User: What chemical problem does this site on the DUF7210 domain-containing protein from Azospirillum pose for an 88-residue minibinder?

Target: MKILTLISVKHDKKLHAPGTELDVPPGLAKELIESGCAERVLVDPPPTADEAETGKPTPTKAKA

Starting binder: SMLKRRIYDFIINSIRSDPDARDKDGNVLLPDEKDLLDDVDIIARYIESGFAIRLEVKYIDDGGPVILLFLYDKNGNIIMPLIQPLSN

This is the structural model for those sequences.
């Protein structure tokens, strides 16, 4: 899973500056995102309109 | 220095006391000593400036157990995670 660091992160024996893209295991990515140290990077661009038929177009909110 | 030794001992003792820092056979898992000493050097400089640390052991689905050493500023914000794999 690709993440973008929001602060300095030391991983894999390297000190990564803020704004660094890292490829890390999903479990580690989750911990860093939940603690506010990183954010998820979408690896694929948005699909074309023709490729979106099975995706979740919008989330359903209880406040409708 | 005495500060670095105290930091190192704190981390090692925390890992040895943590039941999650075990392999499937119950053996204690530890970080690589040289890599941990590099982290201790970093941590010591921040602690001398009034920062704090916390240690968490986490199981990573495809990476095995790791420790996360979080440096906190005076406002309680995380400023740097240092991540070490645990192994025998």
């Amino acid at each position: 899973m690709k993440i973008l660091t929001l602060i300095s992160v030391k991983h894999d024996k390297k000190l990564h500056a803020p704004g660094t893209e890292l490829d890390v295991p999903p479990g580690l990515a989750k911990e860093l995102i939940e603690s506010g140290c990183a954010e998820r990077v979408l690896v694929d661009p948005p699909p074309t309109a023709d490729e979106a038929e099975t995706g979740k177009p919008t989330p359903t909110k209880a406040k409708a | 220095s005495m500060l670095k030794r105290r930091i190192y001992d704190f981390i090692i003792n925390s890992i040895r006391s943590d039941p999650d820092a075990r392999d499937k056979d119950g053996n204690v898992l530890l970080p690589d000593e040289k890599d941990l000493l590099d982290d201790v050097d970093i941590i010591a400089r921040y602690i001398e400036s009034g920062f704090a640390i916390r240690l968490e052991v986490k199981y990573i689905d495809d990476g095995g157990p790791v420790i996360l050493l979080f440096l906190y500023d005076k406002n309680g914000n995380i400023i740097m995670p240092l991540i070490q794999p645990l192994s025998n």

Model: The site mixes backbone hydrogen bonding, nonpolar packing and charge. The target offers a strand from S8 to H11, a hydrophobic patch around L28, L32 and C37, and the charged K10, K13 and E31. The binder lays its third strand along the target's strand and meets those charges with D39, D35 and K58, respectively. All structures and outcomes here come from computer prediction, not from measurement.

User: With the starting binder as the reference, what does I79->P do?

Model: I79, on the binder's third strand, grazes target I7 and S8. The substitution is predicted to impair binding severely. No reliable pose emerges, perhaps because proline lacks a backbone NH and distorts the strand here.

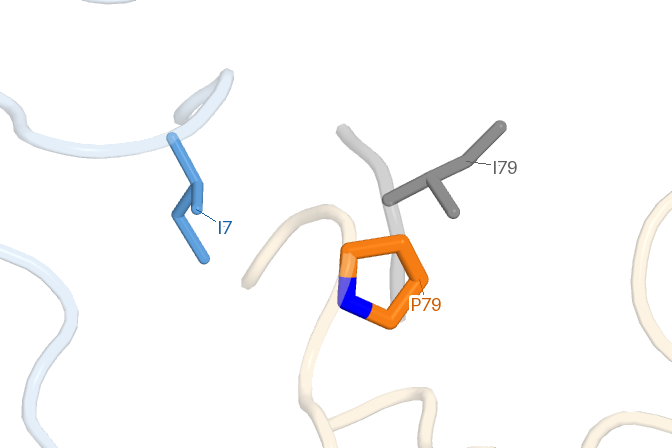
I79->P near target I7, with the old side chain gray, the new one orange and the target blue. The close-ups each come from a single predicted structure, whose polar contacts are dashed; the text follows the consensus of the predictions, so the two can differ.

User: What about D62->W with P81->Y?

Model: Binder loop residue D62 skims target P25 and P26. P81, in the third strand, rests against target I7, V9, L32 and C37 and hydrogen-bonds to K10, backbone to backbone. The pair is predicted to impair binding greatly. W62 reaches target G27 and L28, and Y81 adds a backbone bond to S8, but binder F70 and I83 lose target S35 and L32, respectively. Either large ring may crowd the interface.

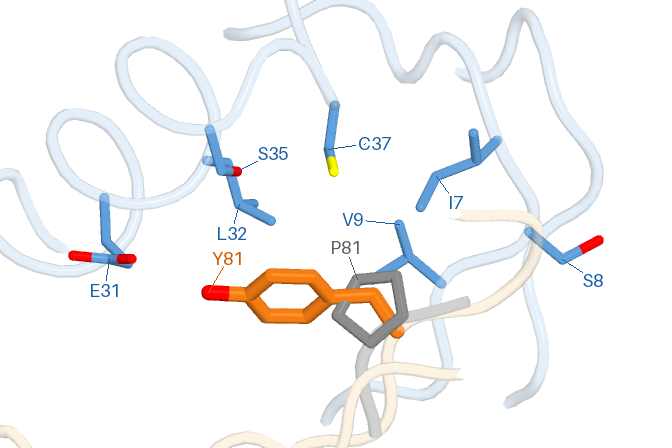
P81->Y among target I7, S8, V9, L32 and C37.

User: And D62->N alone?

Model: The aspartate only brushes target P25 and P26. Predicted binding is essentially unchanged, so the reference stays. N62 also brushes target G27, and the charge here seems dispensable.

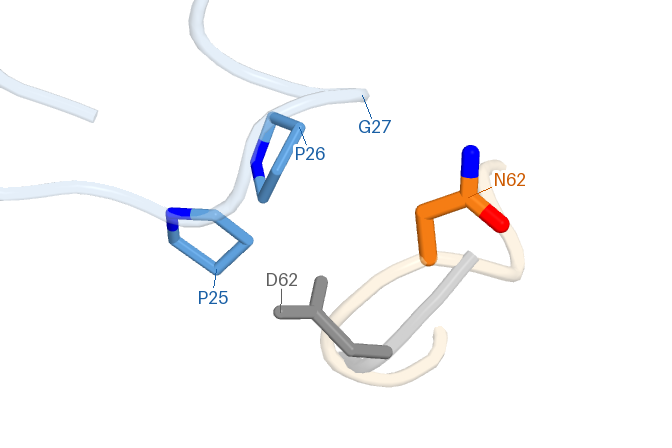
D62->N beside target P25, P26 and G27.

User: How does L82->E fare?

Model: L82, on the third strand, lies against target K10. Glutamate is predicted to impair binding sharply, leaving no dependable pose. A nearby lysine does not guarantee a useful salt bridge; leucine may serve better by covering the lysine's hydrocarbon stem.

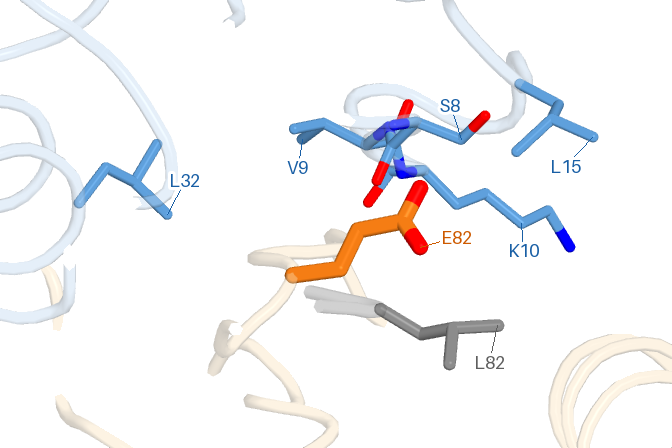
L82->E laid onto the earlier pose, near target S8, V9, K10, L15 and L32.

User: What happens with D39->E and L82->M?

Model: D39, on the binder's second helix, forms a salt bridge with target K10, which L82 also touches. This design is predicted to impair binding heavily. Both interactions survive, while binder L68 gains target E31 and binder I83 loses target L32. Those shifts hardly explain the size of the loss, though either longer side chain may cost more to hold still.

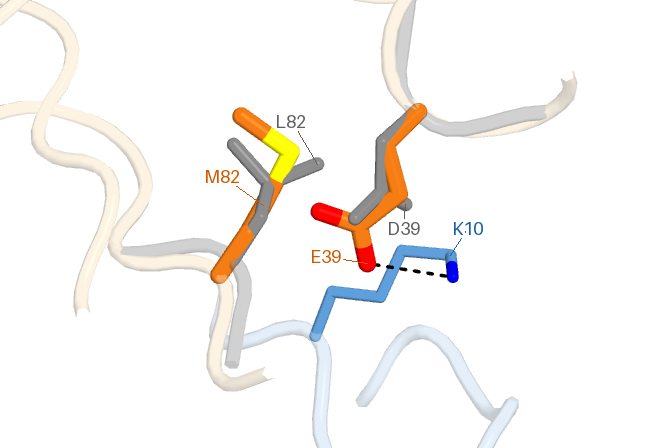
D39->E and L82->M around target K10, with the old binder laid onto the new pose.

User: What does P81->L do?

Model: The proline contacts target I7, V9, L32 and C37 and bonds to the K10 backbone. Leucine is predicted to improve binding, and this design becomes the reference. L81 keeps target L32, C37 and the K10 bond. Binder L81 and I79 both gain backbone bonds to target S8, and binder I78 meets target I7. Restoring the NH that proline lacks probably lets the strands pair more fully.

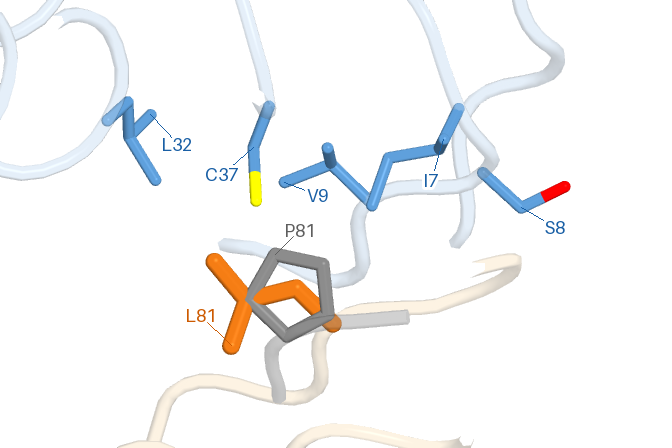
P81->L among target I7, S8, V9, L32 and C37.

User: And I79->T?

Model: I79 now shares a backbone bond with target S8. Binding is predicted to stay about level, and isoleucine is retained. T79 makes the same bond, suggesting that a strand-friendly backbone matters more here than hydrophobicity.

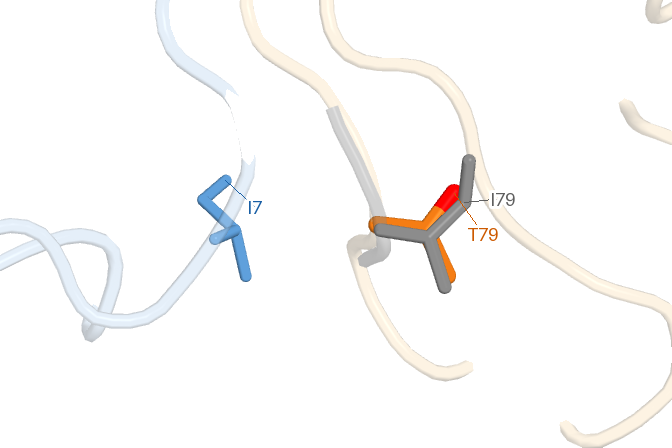
I79->T beside target I7.

User: What about D62->N with L81->A?

Model: In this reference, D62 touches target P25 and hydrogen-bonds to the G27 backbone, while L81 contacts target L32 and C37 and pairs with S8 and K10. The combination is predicted to improve binding, and both substitutions enter the reference. N62 sits against target G27. A81 keeps its backbone bonds but gives up the packing, binder L68 gains target L28 and L32, and binder I79 loses its bond to target S8. A smaller residue may let the surfaces settle together. The earlier neutrality of D62->N points toward alanine, but neither substitution is isolated in this background.

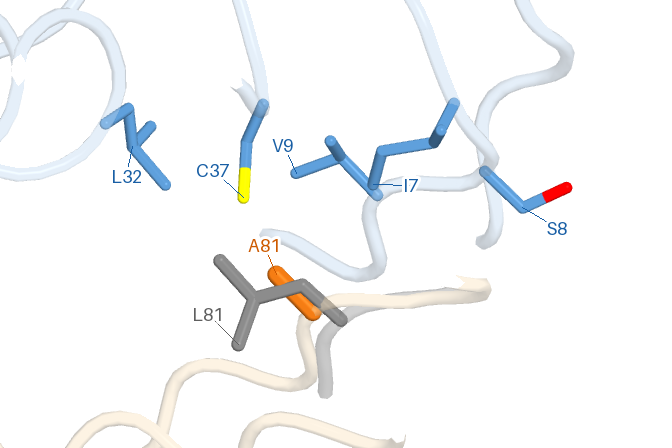
L81->A among target I7, S8, V9, L32 and C37.

User: How does D39->N compare?

Model: D39 holds the salt bridge to target K10. Little change in binding is predicted, so the reference stands. N39 hydrogen-bonds to that lysine, which apparently makes up for the missing charge.

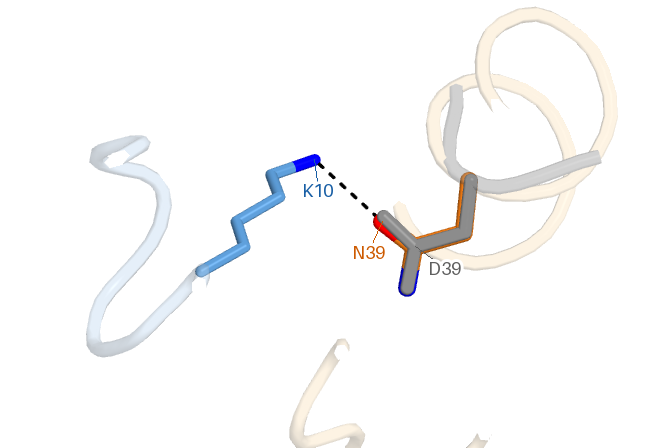
D39->N beside target K10.

User: What does K34->D do?

Model: K34, on the second helix, has no lasting contact with the target. Predicted binding is much the same, and lysine stays. D34 makes no steady contact either, which probably explains why reversing the charge is tolerated.

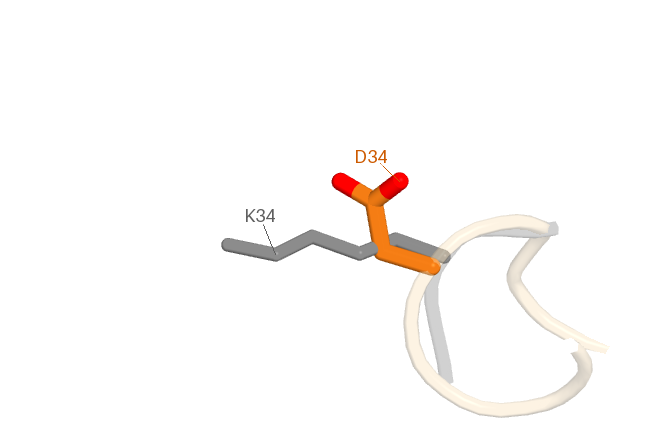
K34->D, with no target residue close enough to draw.

User: And I42->E?

Model: I42, on the same helix, lightly touches target K10 in the reference. The substitution is predicted to impair binding. E42 grazes target L15 instead of pairing with the lysine, and binder I83 loses target L32. An unpartnered charge close to binder D39 may be unfavorable.

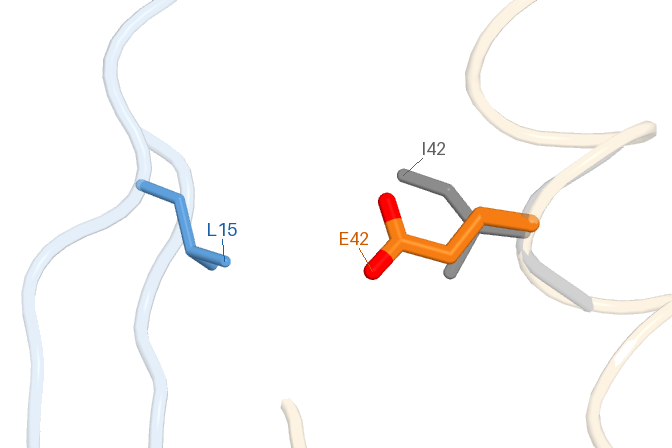
I42->E near target L15, with the old binder laid onto the new pose.

User: What comes of K58->F?

Model: K58, on the first strand, lies against target E31 and forms a salt bridge with it. The design is predicted to bind about as well, leaving the reference in place. F58 has no persistent contact, and binder I60, L68 and I83 lose target L28, E31 and L32, respectively. The bridge seems optional, and the contacts do not explain why these losses cost so little.

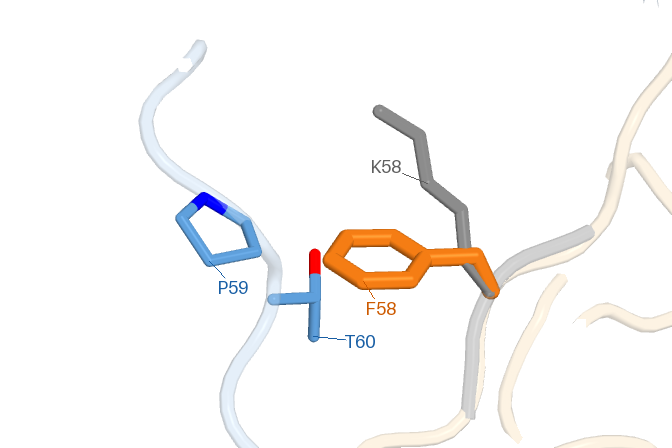
K58->F with target P59 and T60, the old binder laid onto the new pose.

User: What about D39->S with L82->E?

Model: Both original residues engage target K10, D39 by charge and L82 by packing. The pair is predicted to impair binding. S39 loses contact, and E82 touches the lysine without a salt bridge. The pose shifts, separating binder D35 from target K13 and bringing binder E56 near the like-charged target E31. Glutamate at 82 is again suspect, though serine may contribute.

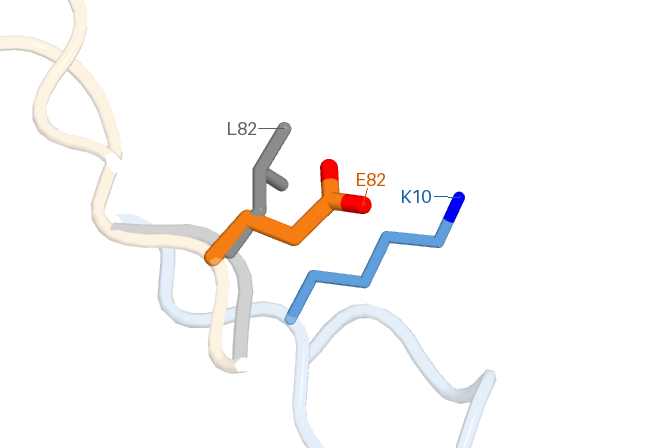
L82->E beside target K10.

User: And I60->R with L82->K?

Model: I60, on the first strand, contacts target L28 and E31, while L82 leans on target K10. Together the substitutions are predicted to impair binding drastically. No trustworthy pose results. K82 might repel the target lysine, and R60 might suit the nonpolar patch poorly, but their effects cannot be separated.

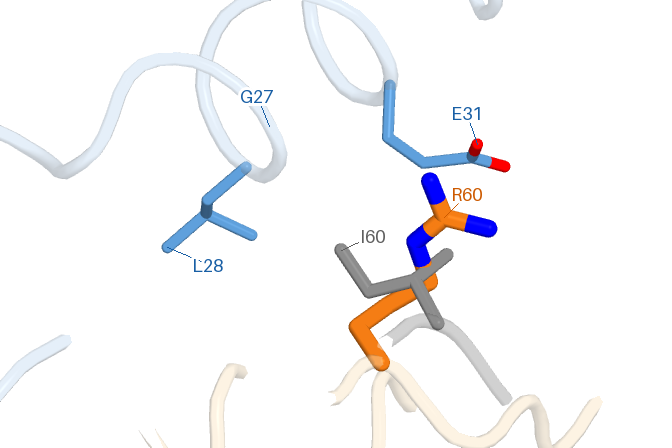
I60->R near target G27, L28 and E31.

User: How do I42->Q and M80->T fare?

Model: I42 skims target K10, and M80, on the third strand, rests on target S8 and L15. Predicted binding holds roughly steady, and neither is adopted. Q42 brushes target K10 and L15, T80 hydrogen-bonds to the backbone and side chain of target S8, and binder I78 gains target S35. Polar bonds may offset the lost methionine packing.

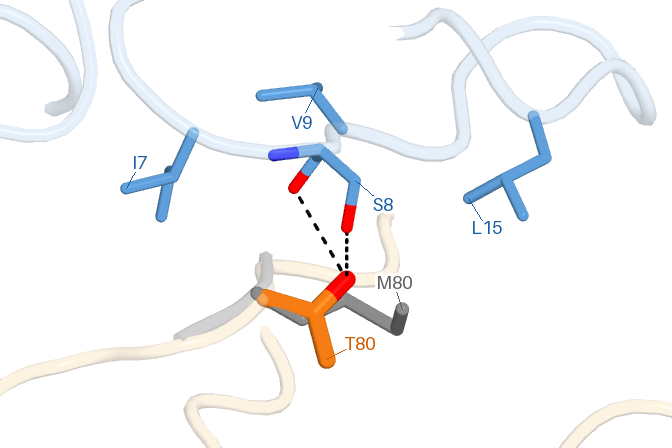
M80->T near target I7, S8, V9 and L15.

User: What does I60->Y do?

Model: The isoleucine sits against target L28 and E31. Tyrosine is predicted to impair binding. Y60 touches target G27 and E31 and hydrogen-bonds to E31, but leaves L28. Since the K58->F design loses that contact without penalty, the ring's bulk or polarity may be the likelier problem.

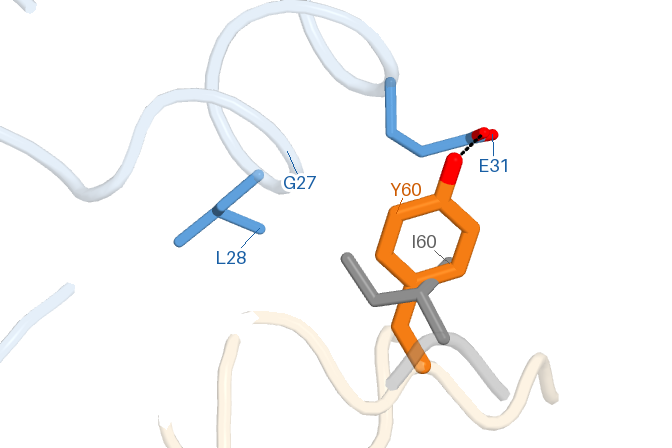
I60->Y near target G27, L28 and E31.

User: And I53->V?

Model: I53, on the first strand, makes no sustained contact with the target. Valine is predicted to improve binding and joins the reference. V53 makes none either, so the contacts offer no explanation; a change in the binder's own packing is one possibility.

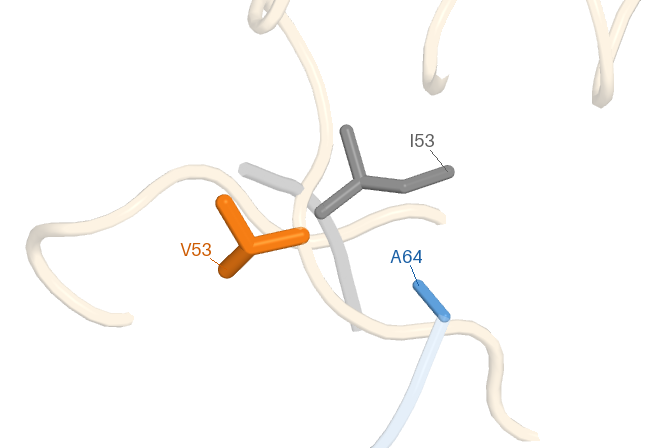
I53->V with target A64, the old binder laid onto the new pose.

User: Which design is best overall?

Model: The one carrying I53->V, D62->N and P81->A, which is predicted to bind far better than the start, with a confidently modelled interface.

Final binder: SMLKRRIYDFIINSIRSDPDARDKDGNVLLPDEKDLLDDVDIIARYIESGFAVRLEVKYIDNGGPVILLFLYDKNGNIIMALIQPLSN

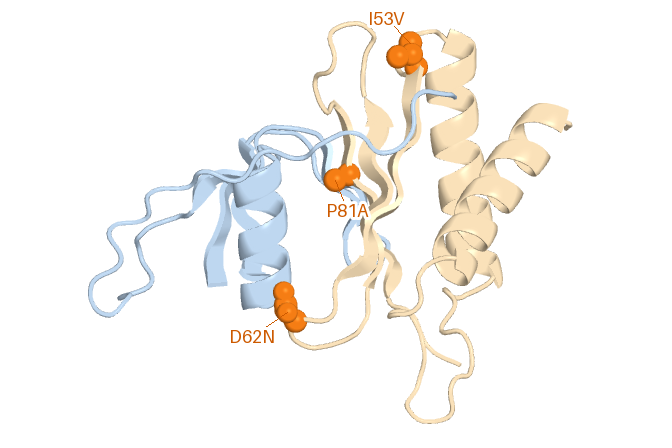
The final complex, with the target pale blue, the binder pale orange and side chains that differ from the start as orange spheres.

User: What does this target want from a binder?

Model: The predictions favor a strand that pairs with the backbone of target S8 and K10, here through binder A81 and I83. Position 81 appears to suit a small residue with a free NH, and 79 accepts isoleucine or threonine. They also favor nonpolar support: binder L82 against target K10, and binder I60, L68, F70, I78 and I83 across the target's L28, L32 and C37 patch, although the last four are never varied. Away from the contacts, valine is preferred to isoleucine at 53.

Charge pairing looks more negotiable. Binder D35, D39 and K58 meet target K13, K10 and E31, yet the bridge from either 39 or 58 can go with little predicted cost. The predictions disfavor proline in the pairing strand, glutamate at 42 or 82, and tyrosine at 60. Paired substitutions also caution against large aromatics at 62 and 81, positive charges at 60 and 82, and glutamate at 39 with methionine at 82.